Student: The target is a DUF2605 domain-containing protein from Cyanophyceae, possibly just one domain of it: MPDHSDSAELLTAVLKPLLEDFQEWFQQSLNLLESKPISFLSPEQQTQLAHRVKTALAEAQTAQMLLRATNSQVGVEASQVLTWHSLVAECWAVSRRLRQENAANG

The starting design is an 82-residue minibinder: MSEEEKKEKELKKVIQIIEILLSRAEIALKQKDKDSEMVKFIKKLFKRLIKELEKAIKKYGFNDELEKALEKLKAVYKELSN

Computed backbone of the complex, before any changes:
């Protein structure tokens, strides 16, 4: 039967790659959203999306630091993972449309 | 909270997270664009999760539920990679 250190190591093994991959995606998305205006977004829409991405990035960074310091005592819940994944999908939709519009105009 | 309760809670959280990721990946499989950035993101994550879960299971020997979840991850990863 696993003991606490076994299950804590398992949770770390799942959370570590998950947190790293979300941070990478959120940073790339934030770079895009803050680099120049995106024609199909109003300034308010673009600013609000960037804010949501910045908040999610900070959440993931904080969770990663706590994971390292507390060895899996961080409170990353499944509902938060779903929220982060949905935000990734939103950012991807923006990037896809931007690429489609650039191809059409080129 | 007892040590046994902490172990059960942590394992349940792991399974819940994996099931959410599997559910999201199944949606991506129904899409026609297998080379999309979204599919690439999911494939990268699954490859890393499979590697880490295999190491943990080999080292510690967890229960049938975790091994079934790993099997599902591998199957979906294979489908995403085809």
């Amino acid at each position: 039967m696993p003991d606490h250190s076994d299950s804590a190591e398992l949770l770390t093994a799942v959370l570590k790659p998950l947190l790293e991959d979300f941070q990478e995606w959120f940073q790339q998305s934030l770079n895009l959203l803050e680099s120049k205006p995106i024609s199909f977004l109003s300034p308010e829409q673009q600013t609000q999306l960037a804010h949501r991405v910045k908040t999610a990035l900070a959440e993931a960074q904080t969770a990663q630091m706590l994971l390292r310091a507390t060895n899996s005592q961080v409170g990353v819940e499944a509902s938060q993972v779903l929220t982060w994944h949905s935000l990734v999908a939103e950012c991807w939709a923006v990037s896809r449309r931007l690429r489609q519009e650039n191809a059409a105009n080129g | 909270m007892s040590e046994e309760e902490k172990k059960e809670k942590e394992l349940k959280k792991v399974i819940q997270i994996i099931e959410i990721l599997l559910s999201r990946a199944e949606i991506a499989l129904k899409q026609k664009d297998k080379d999309s950035e979204m599919v690439k993101f999911i494939k990268k994550l699954f490859k890393r999760l499979i590697k880490e879960l295999e190491k943990a299971i080999k080292k510690y020997g967890f229960n049938d539920e975790l091994e079934k979840a790993l099997e599902k991850l591998k199957a979906v990863y294979k489908e995403l990679s085809n």

Where do they meet?

Tutor: The binder lies, mainly through its first two helices, on a largely helical site. The target offers hydrophobic Leu10, Leu11, Val14, Leu18, Val81 and Leu82, along with Trp25, His85, Trp92 and several acidic residues. All structures and outcomes here are computed, with no experimental test behind them.

Student: Each variant alters the incumbent, the best binder so far. What about Asp35→Asn, at a loop position with no stable target contact?

Tutor: Predicted binding is essentially unchanged. Asn makes no lasting contact either, so the charge seems unimportant here.

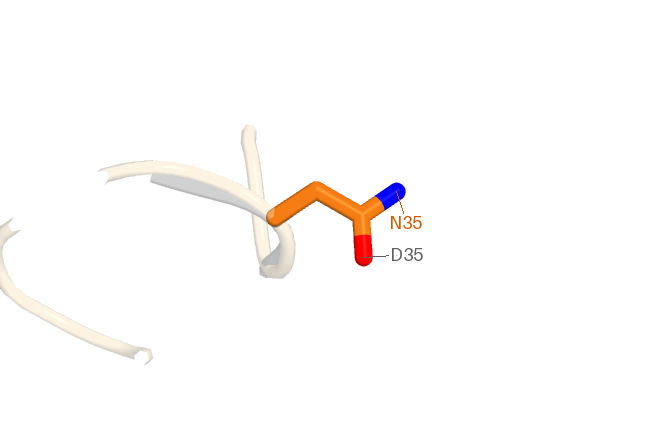
Asp35→Asn, with no target residue near enough to draw; close-ups show old side chains in gray, new in orange and target residues in blue. In every panel, a dashed line is a polar contact in that particular model; the text follows the consensus of the predictions, so the two can differ.

Student: And Lys7→Leu? In helix 1, this lysine rests against target Ser7.

Tutor: Predicted affinity is much lower, and no reliable binding arrangement emerges. Leucine may suit this polar spot, near target Asp6, poorly.

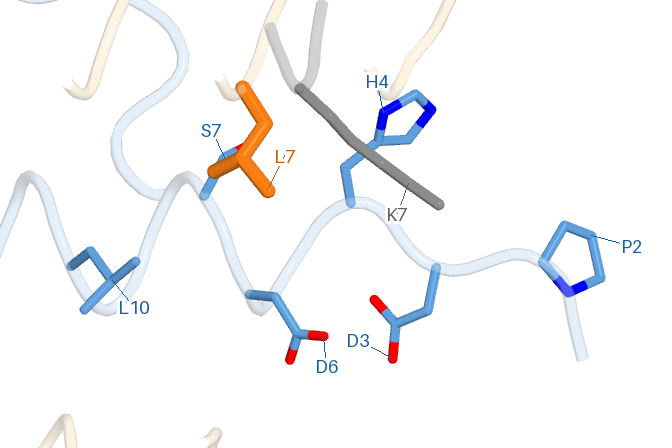
Lys7→Leu near target His4, Asp6 and Ser7.

Student: Leu45 in helix 2 touches target Leu18 and Asp21. What does Leu45→Phe do?

Tutor: The calculation disfavors it. Phe also reaches target Pro17, but contacts with target Val88 and Trp92 disappear elsewhere, so the ring may disturb the fit.

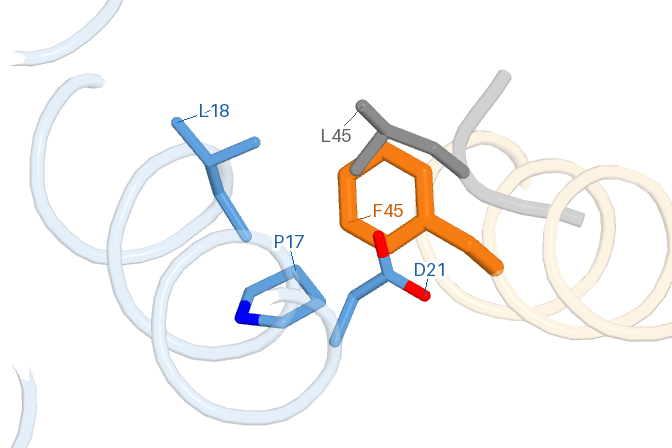
Leu45→Phe with target Pro17, Leu18 and Asp21.

Student: How about Leu49→Ala with Leu66→Ile? The leucines, in helices 2 and 3, meet target Val14 and Leu10 respectively.

Tutor: The predicted effect is negative. Ile66 still touches target Leu10, while Ala49 leaves Val14 and only grazes Pro17. Lost hydrophobic packing is plausible, though neither mutation appears alone.

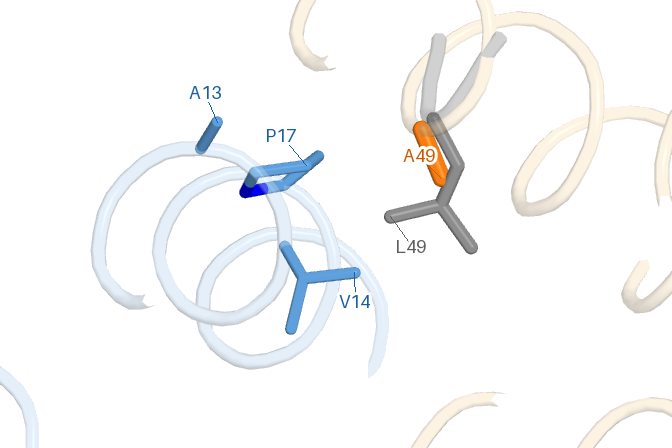
Leu49→Ala with target Ala13, Val14 and Pro17.

Student: Phe41 in helix 2 lies against target Asp21, Phe22, Trp25 and Val88. What follows from Phe41→Asp?

Tutor: Predicted affinity is higher, making this the incumbent. Asp41 touches and hydrogen-bonds to target Trp25. That bond may help, but with less packing and the like charges of target Asp21 and Glu24 nearby, the contacts don't fully explain the gain.

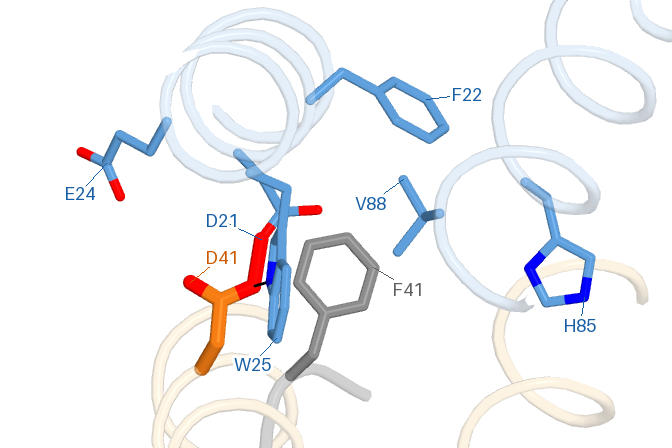
Phe41→Asp with target Asp21, Phe22, Glu24 and Trp25.

Student: Take Ile20→Ala with Phe62→Met. Ile20 in helix 1 covers target Val81, Leu82 and His85; Phe62, in a loop, touches target Pro2, Asp6, Ser7 and Leu10.

Tutor: Predicted binding is greatly reduced. Ala20 retains only target Leu82, and Met62 has no persistent partner. Either loss of packing could be responsible.

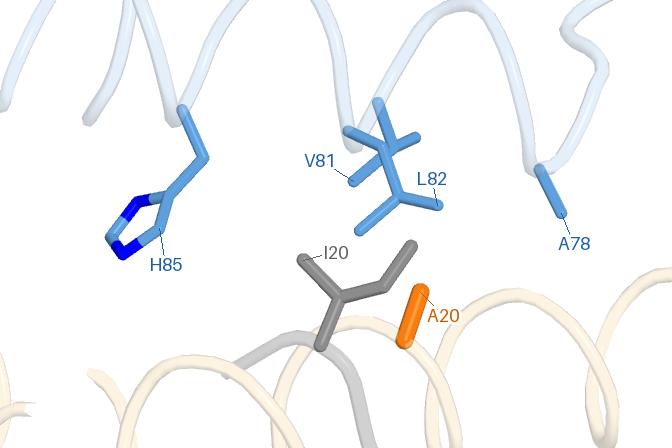
Ile20→Ala with target Val81, Leu82 and His85.

Student: Tyr60 in helix 2 touches target Asp6 and hydrogen-bonds to Glu9. What about Tyr60→Asn?

Tutor: The predicted effect is roughly neutral, so Tyr stays. Asn still touches target Asp6, and binder Lys59 forms a salt bridge with target Glu9, perhaps compensating for the lost bond.

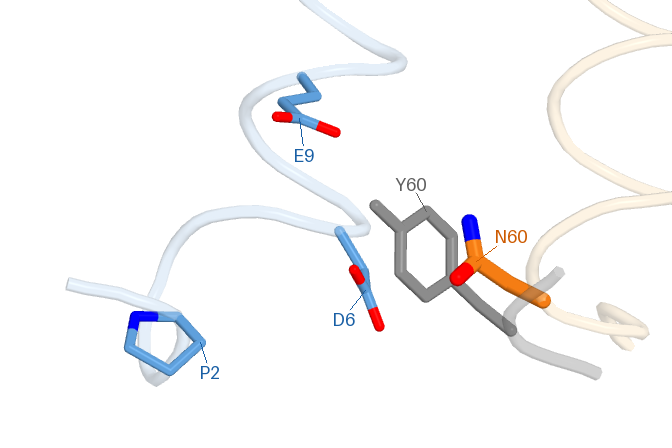
Tyr60→Asn with target Pro2, Asp6 and Glu9.

Student: And Glu10→Pro with Leu11→Trp, in helix 1? Glu10 hydrogen-bonds to target His4, Ser7 and the Ala8 backbone, and touches target Leu11. Binder Leu11 meets target Ser7.

Tutor: The pair is strongly disfavored by the calculation. Pro10 touches target Ser7 and Leu11 but makes none of those bonds, and Trp11 only brushes target Ser7. Proline also tends to disrupt helices, although the two effects can't be separated.

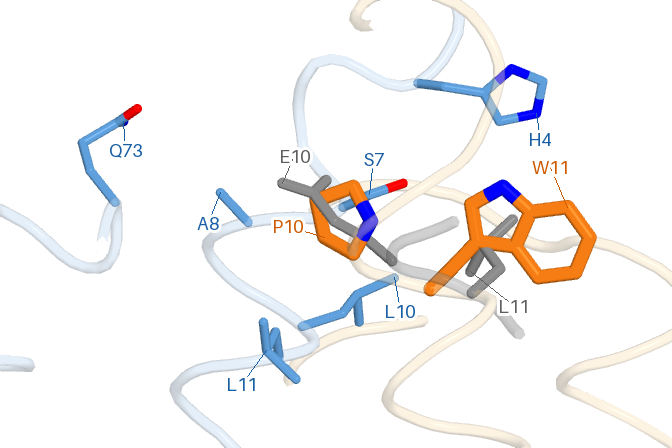
Glu10→Pro and Leu11→Trp with target His4, Ser7, Ala8 and Leu11.

Student: What of Asp41→Glu with Leu49→Met? Asp41 bonds to target Trp25, and Leu49 touches target Val14.

Tutor: Predicted affinity is lower. Met49 keeps target Val14 and adds Pro17. Glu41 stays near the target's acids but loses the Trp25 hydrogen bond, a possible cost, though Met may contribute too.

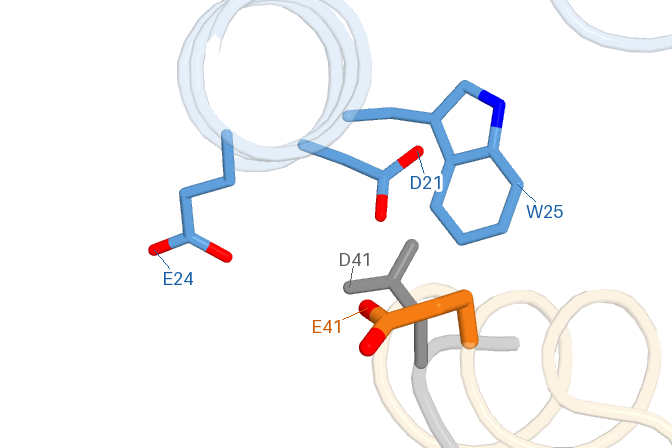
Asp41→Glu with target Asp21, Glu24 and Trp25.

Student: Arg24 in helix 1 forms a salt bridge with target Asp21 and leans on His85. How does Arg24→Thr fare?

Tutor: Predicted binding is reduced. Thr hydrogen-bonds to target His85 and touches Trp92, but that apparently cannot replace the charge pair.

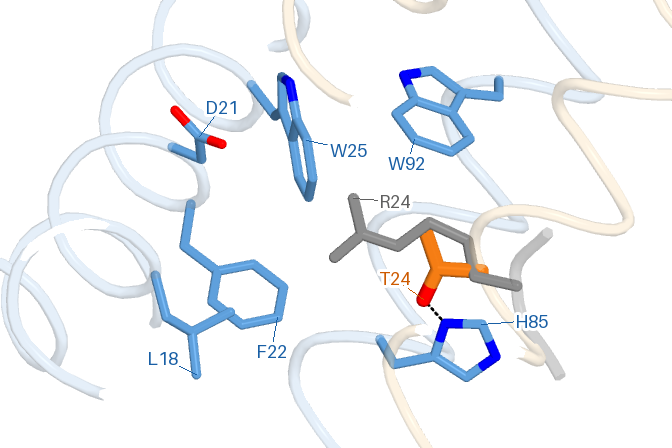
Arg24→Thr with target Asp21, His85 and Trp92.

Student: And Val14→Tyr? This helix 1 valine sits against target Leu10 and Leu11.

Tutor: The predicted effect is strongly negative. Tyr reaches target Leu11, Val14, Leu15, Ala78 and Val81 and bonds to the Val76 backbone. However, the binder shifts and its Glu10 loses contacts, suggesting the ring is too large.

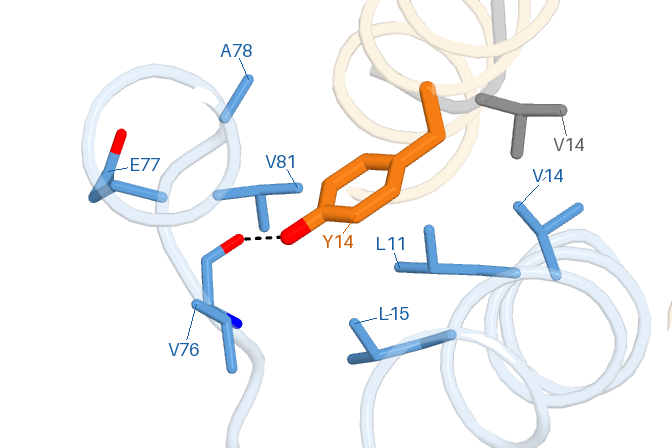
Val14→Tyr with target Leu11, Val14, Leu15, Val76, Ala78 and Val81.

Student: Leu45 now touches target Pro17, Leu18 and Asp21. What about Leu45→Lys?

Tutor: Predicted affinity is far lower. Lys touches only target Asp21, without a salt bridge. Taken with Phe, this suggests a need for a hydrophobic side chain of leucine's size.

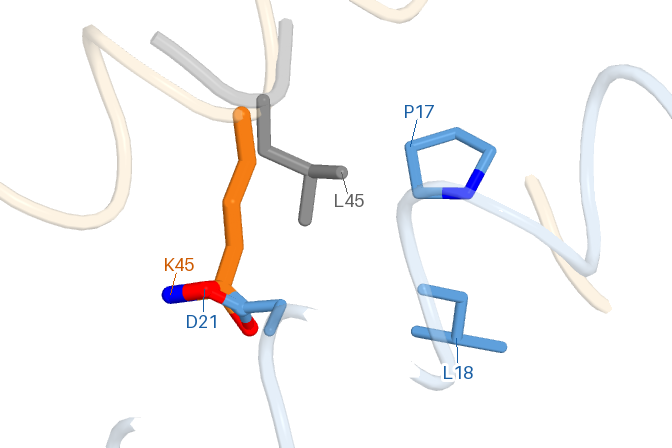
Leu45→Lys with target Pro17, Leu18 and Asp21.

Student: Glu3, early in helix 1, touches target His4. Does Glu3→Thr matter?

Tutor: Predicted binding is about the same, and Glu stays. Thr has no regular partner, so this peripheral contact looks dispensable.

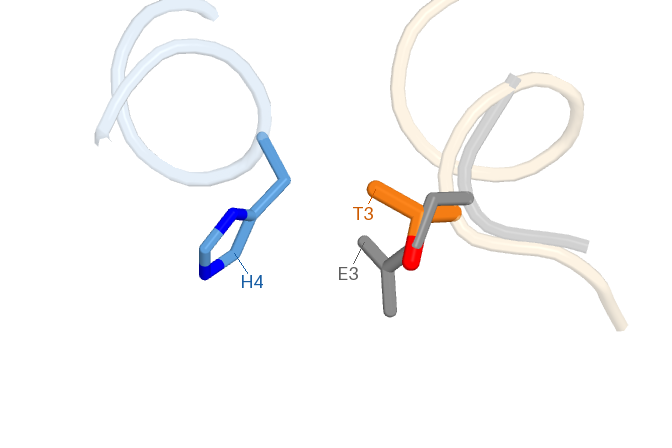
Glu3→Thr with target His4.

Student: What about Ile20→Val, where Ile covers target Val81, Leu82 and His85?

Tutor: It is disfavored by the calculation. One carbon smaller, Val keeps only target Leu82. This single mutation suggests that isoleucine's reach matters.

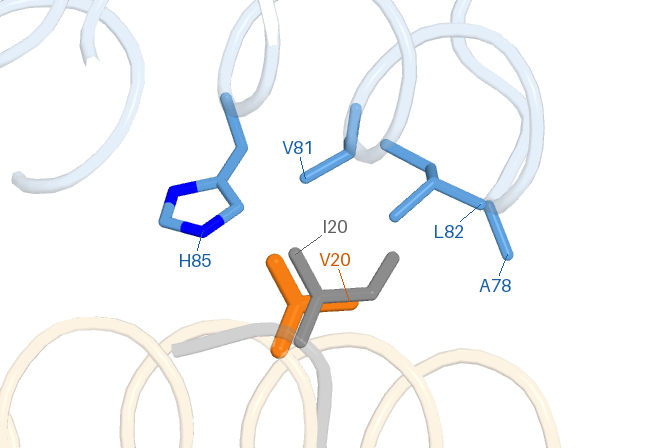
Ile20→Val with target Val81, Leu82 and His85.

Student: Gln31, in a loop, lies against target Trp92 and Arg96. And Gln31→Glu?

Tutor: Predicted binding is improved, and this becomes the incumbent. Glu keeps target Trp92 and forms a salt bridge with Arg96, probably benefiting from complementary charge with little change in shape.

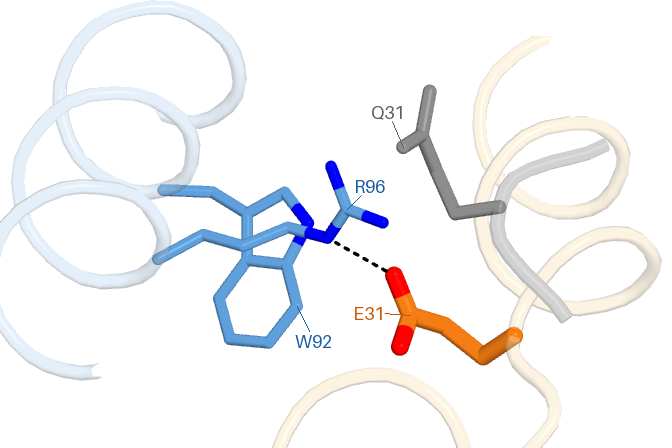
Gln31→Glu with target Trp92 and Arg96.

Student: Leu21 in helix 1 touches target Leu18. What does Leu21→Ala give?

Tutor: Lower predicted affinity. Ala holds no target contact, presumably leaving a gap beside that leucine.

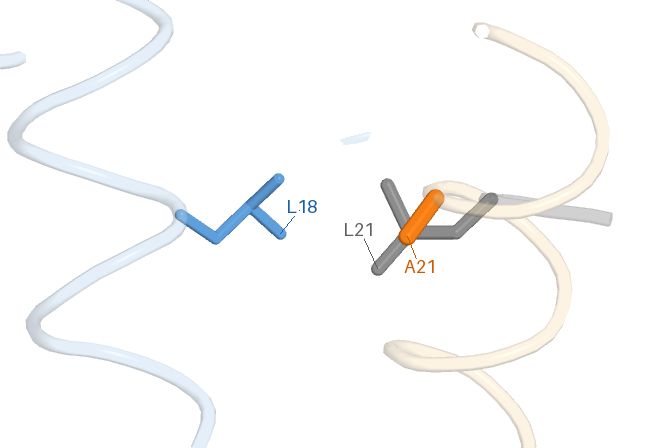
Leu21→Ala with target Leu18.

Student: How about Ser23→Ala with Arg48→Ile? Ser23 in helix 1 hydrogen-bonds to target His85; Arg48 in helix 2 touches target Pro17.

Tutor: The predicted effect is positive, so the incumbent takes both. Ala23 hardly reaches target His85, and Ile48 remains on Pro17. Ile may suit that nonpolar ring, and Ala favors helices, but neither can be credited individually.

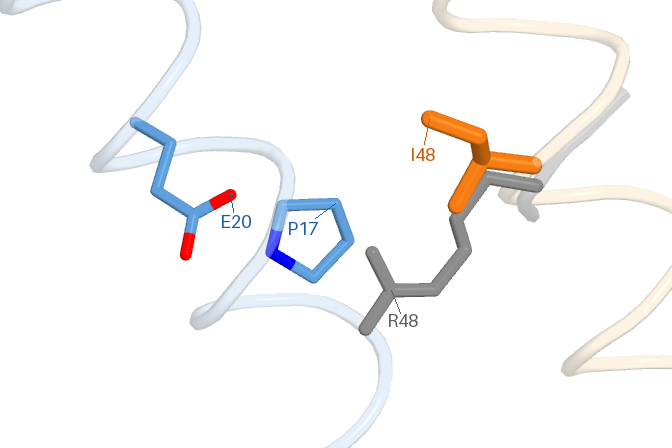
Arg48→Ile with target Pro17 and Glu20.

Student: Lys7 now touches target Ser7 and forms a salt bridge with Asp6. What about Lys7→Arg?

Tutor: Predicted affinity is practically unchanged, so Lys remains. Arg keeps the bridge to target Asp6. Given the Leu result, positive charge seems to be what counts.

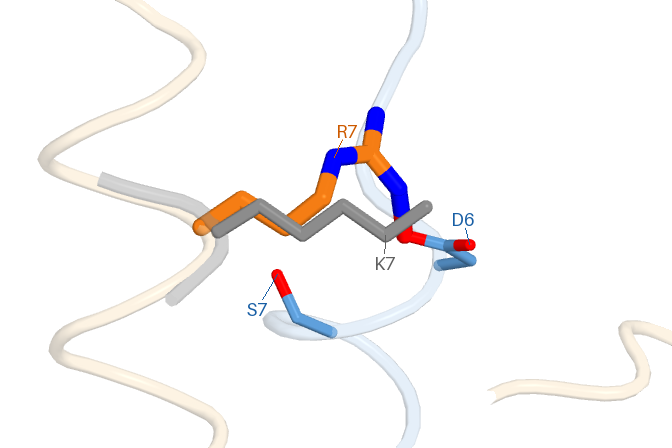
Lys7→Arg with target Asp6 and Ser7.

Student: And Ile20→Trp with Phe62→His? Ile20 meets target Val81, Leu82 and His85, and Phe62 meets target Asp6, Ser7 and Leu10.

Tutor: Predicted binding is sharply reduced. Trp20 keeps those contacts and adds target Ala78, while His62 loses its hold. Salt bridges from binder Lys7 and Lys13 also vanish. Crowding at 20 or lost packing at 62 could explain it.

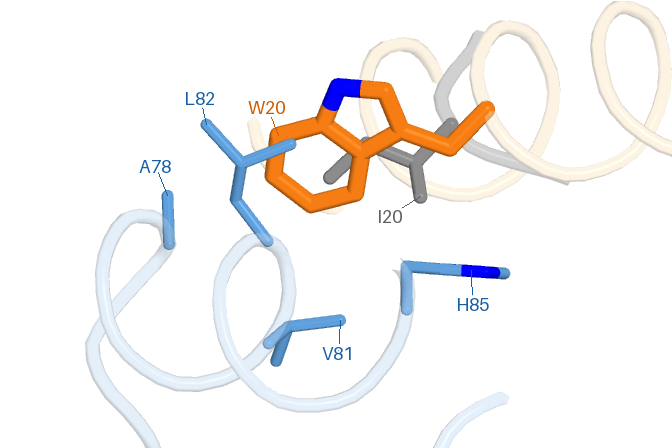
Ile20→Trp with target Ala78, Val81, Leu82 and His85.

Student: Which design is best overall?

Tutor: The one carrying Ser23→Ala, Gln31→Glu, Phe41→Asp and Arg48→Ile. Its interface is confidently modelled, and its predicted affinity is much higher than at the start: MSEEEKKEKELKKVIQIIEILLARAEIALKEKDKDSEMVKDIKKLFKILIKELEKAIKKYGFNDELEKALEKLKAVYKELSN

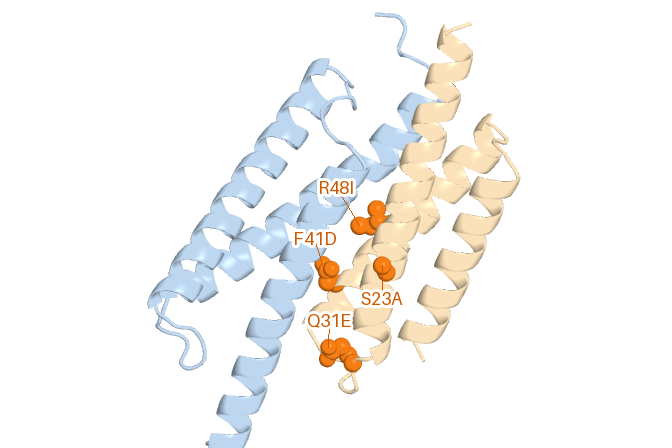
The final complex, with the target pale blue, the binder pale orange and side chains that differ from the start as orange spheres.

Student: So what does this target want from a binder?

Tutor: The predictions favor closely fitted aliphatic side chains: binder Val14 on target Leu10 and Leu11, binder Ile20 on target Val81, Leu82 and His85, and binder Leu21 and Leu45 on target Leu18. Around these they favor charge pairs: binder Lys7 or Arg7 with target Asp6, binder Arg24 with target Asp21, and binder Glu31 with target Arg96. Binder Asp41 is preferred to Phe beside target Trp25.

Support for binder Glu10, Ala23, Ile48, Leu49 and Phe62 comes only from paired mutations, while positions 3, 35 and 60 look tolerant. The predictions argue against shrinking 20 or 21, placing aromatic rings at 14 or 45, putting lysine at 45, and removing the positive charge at 7 or 24.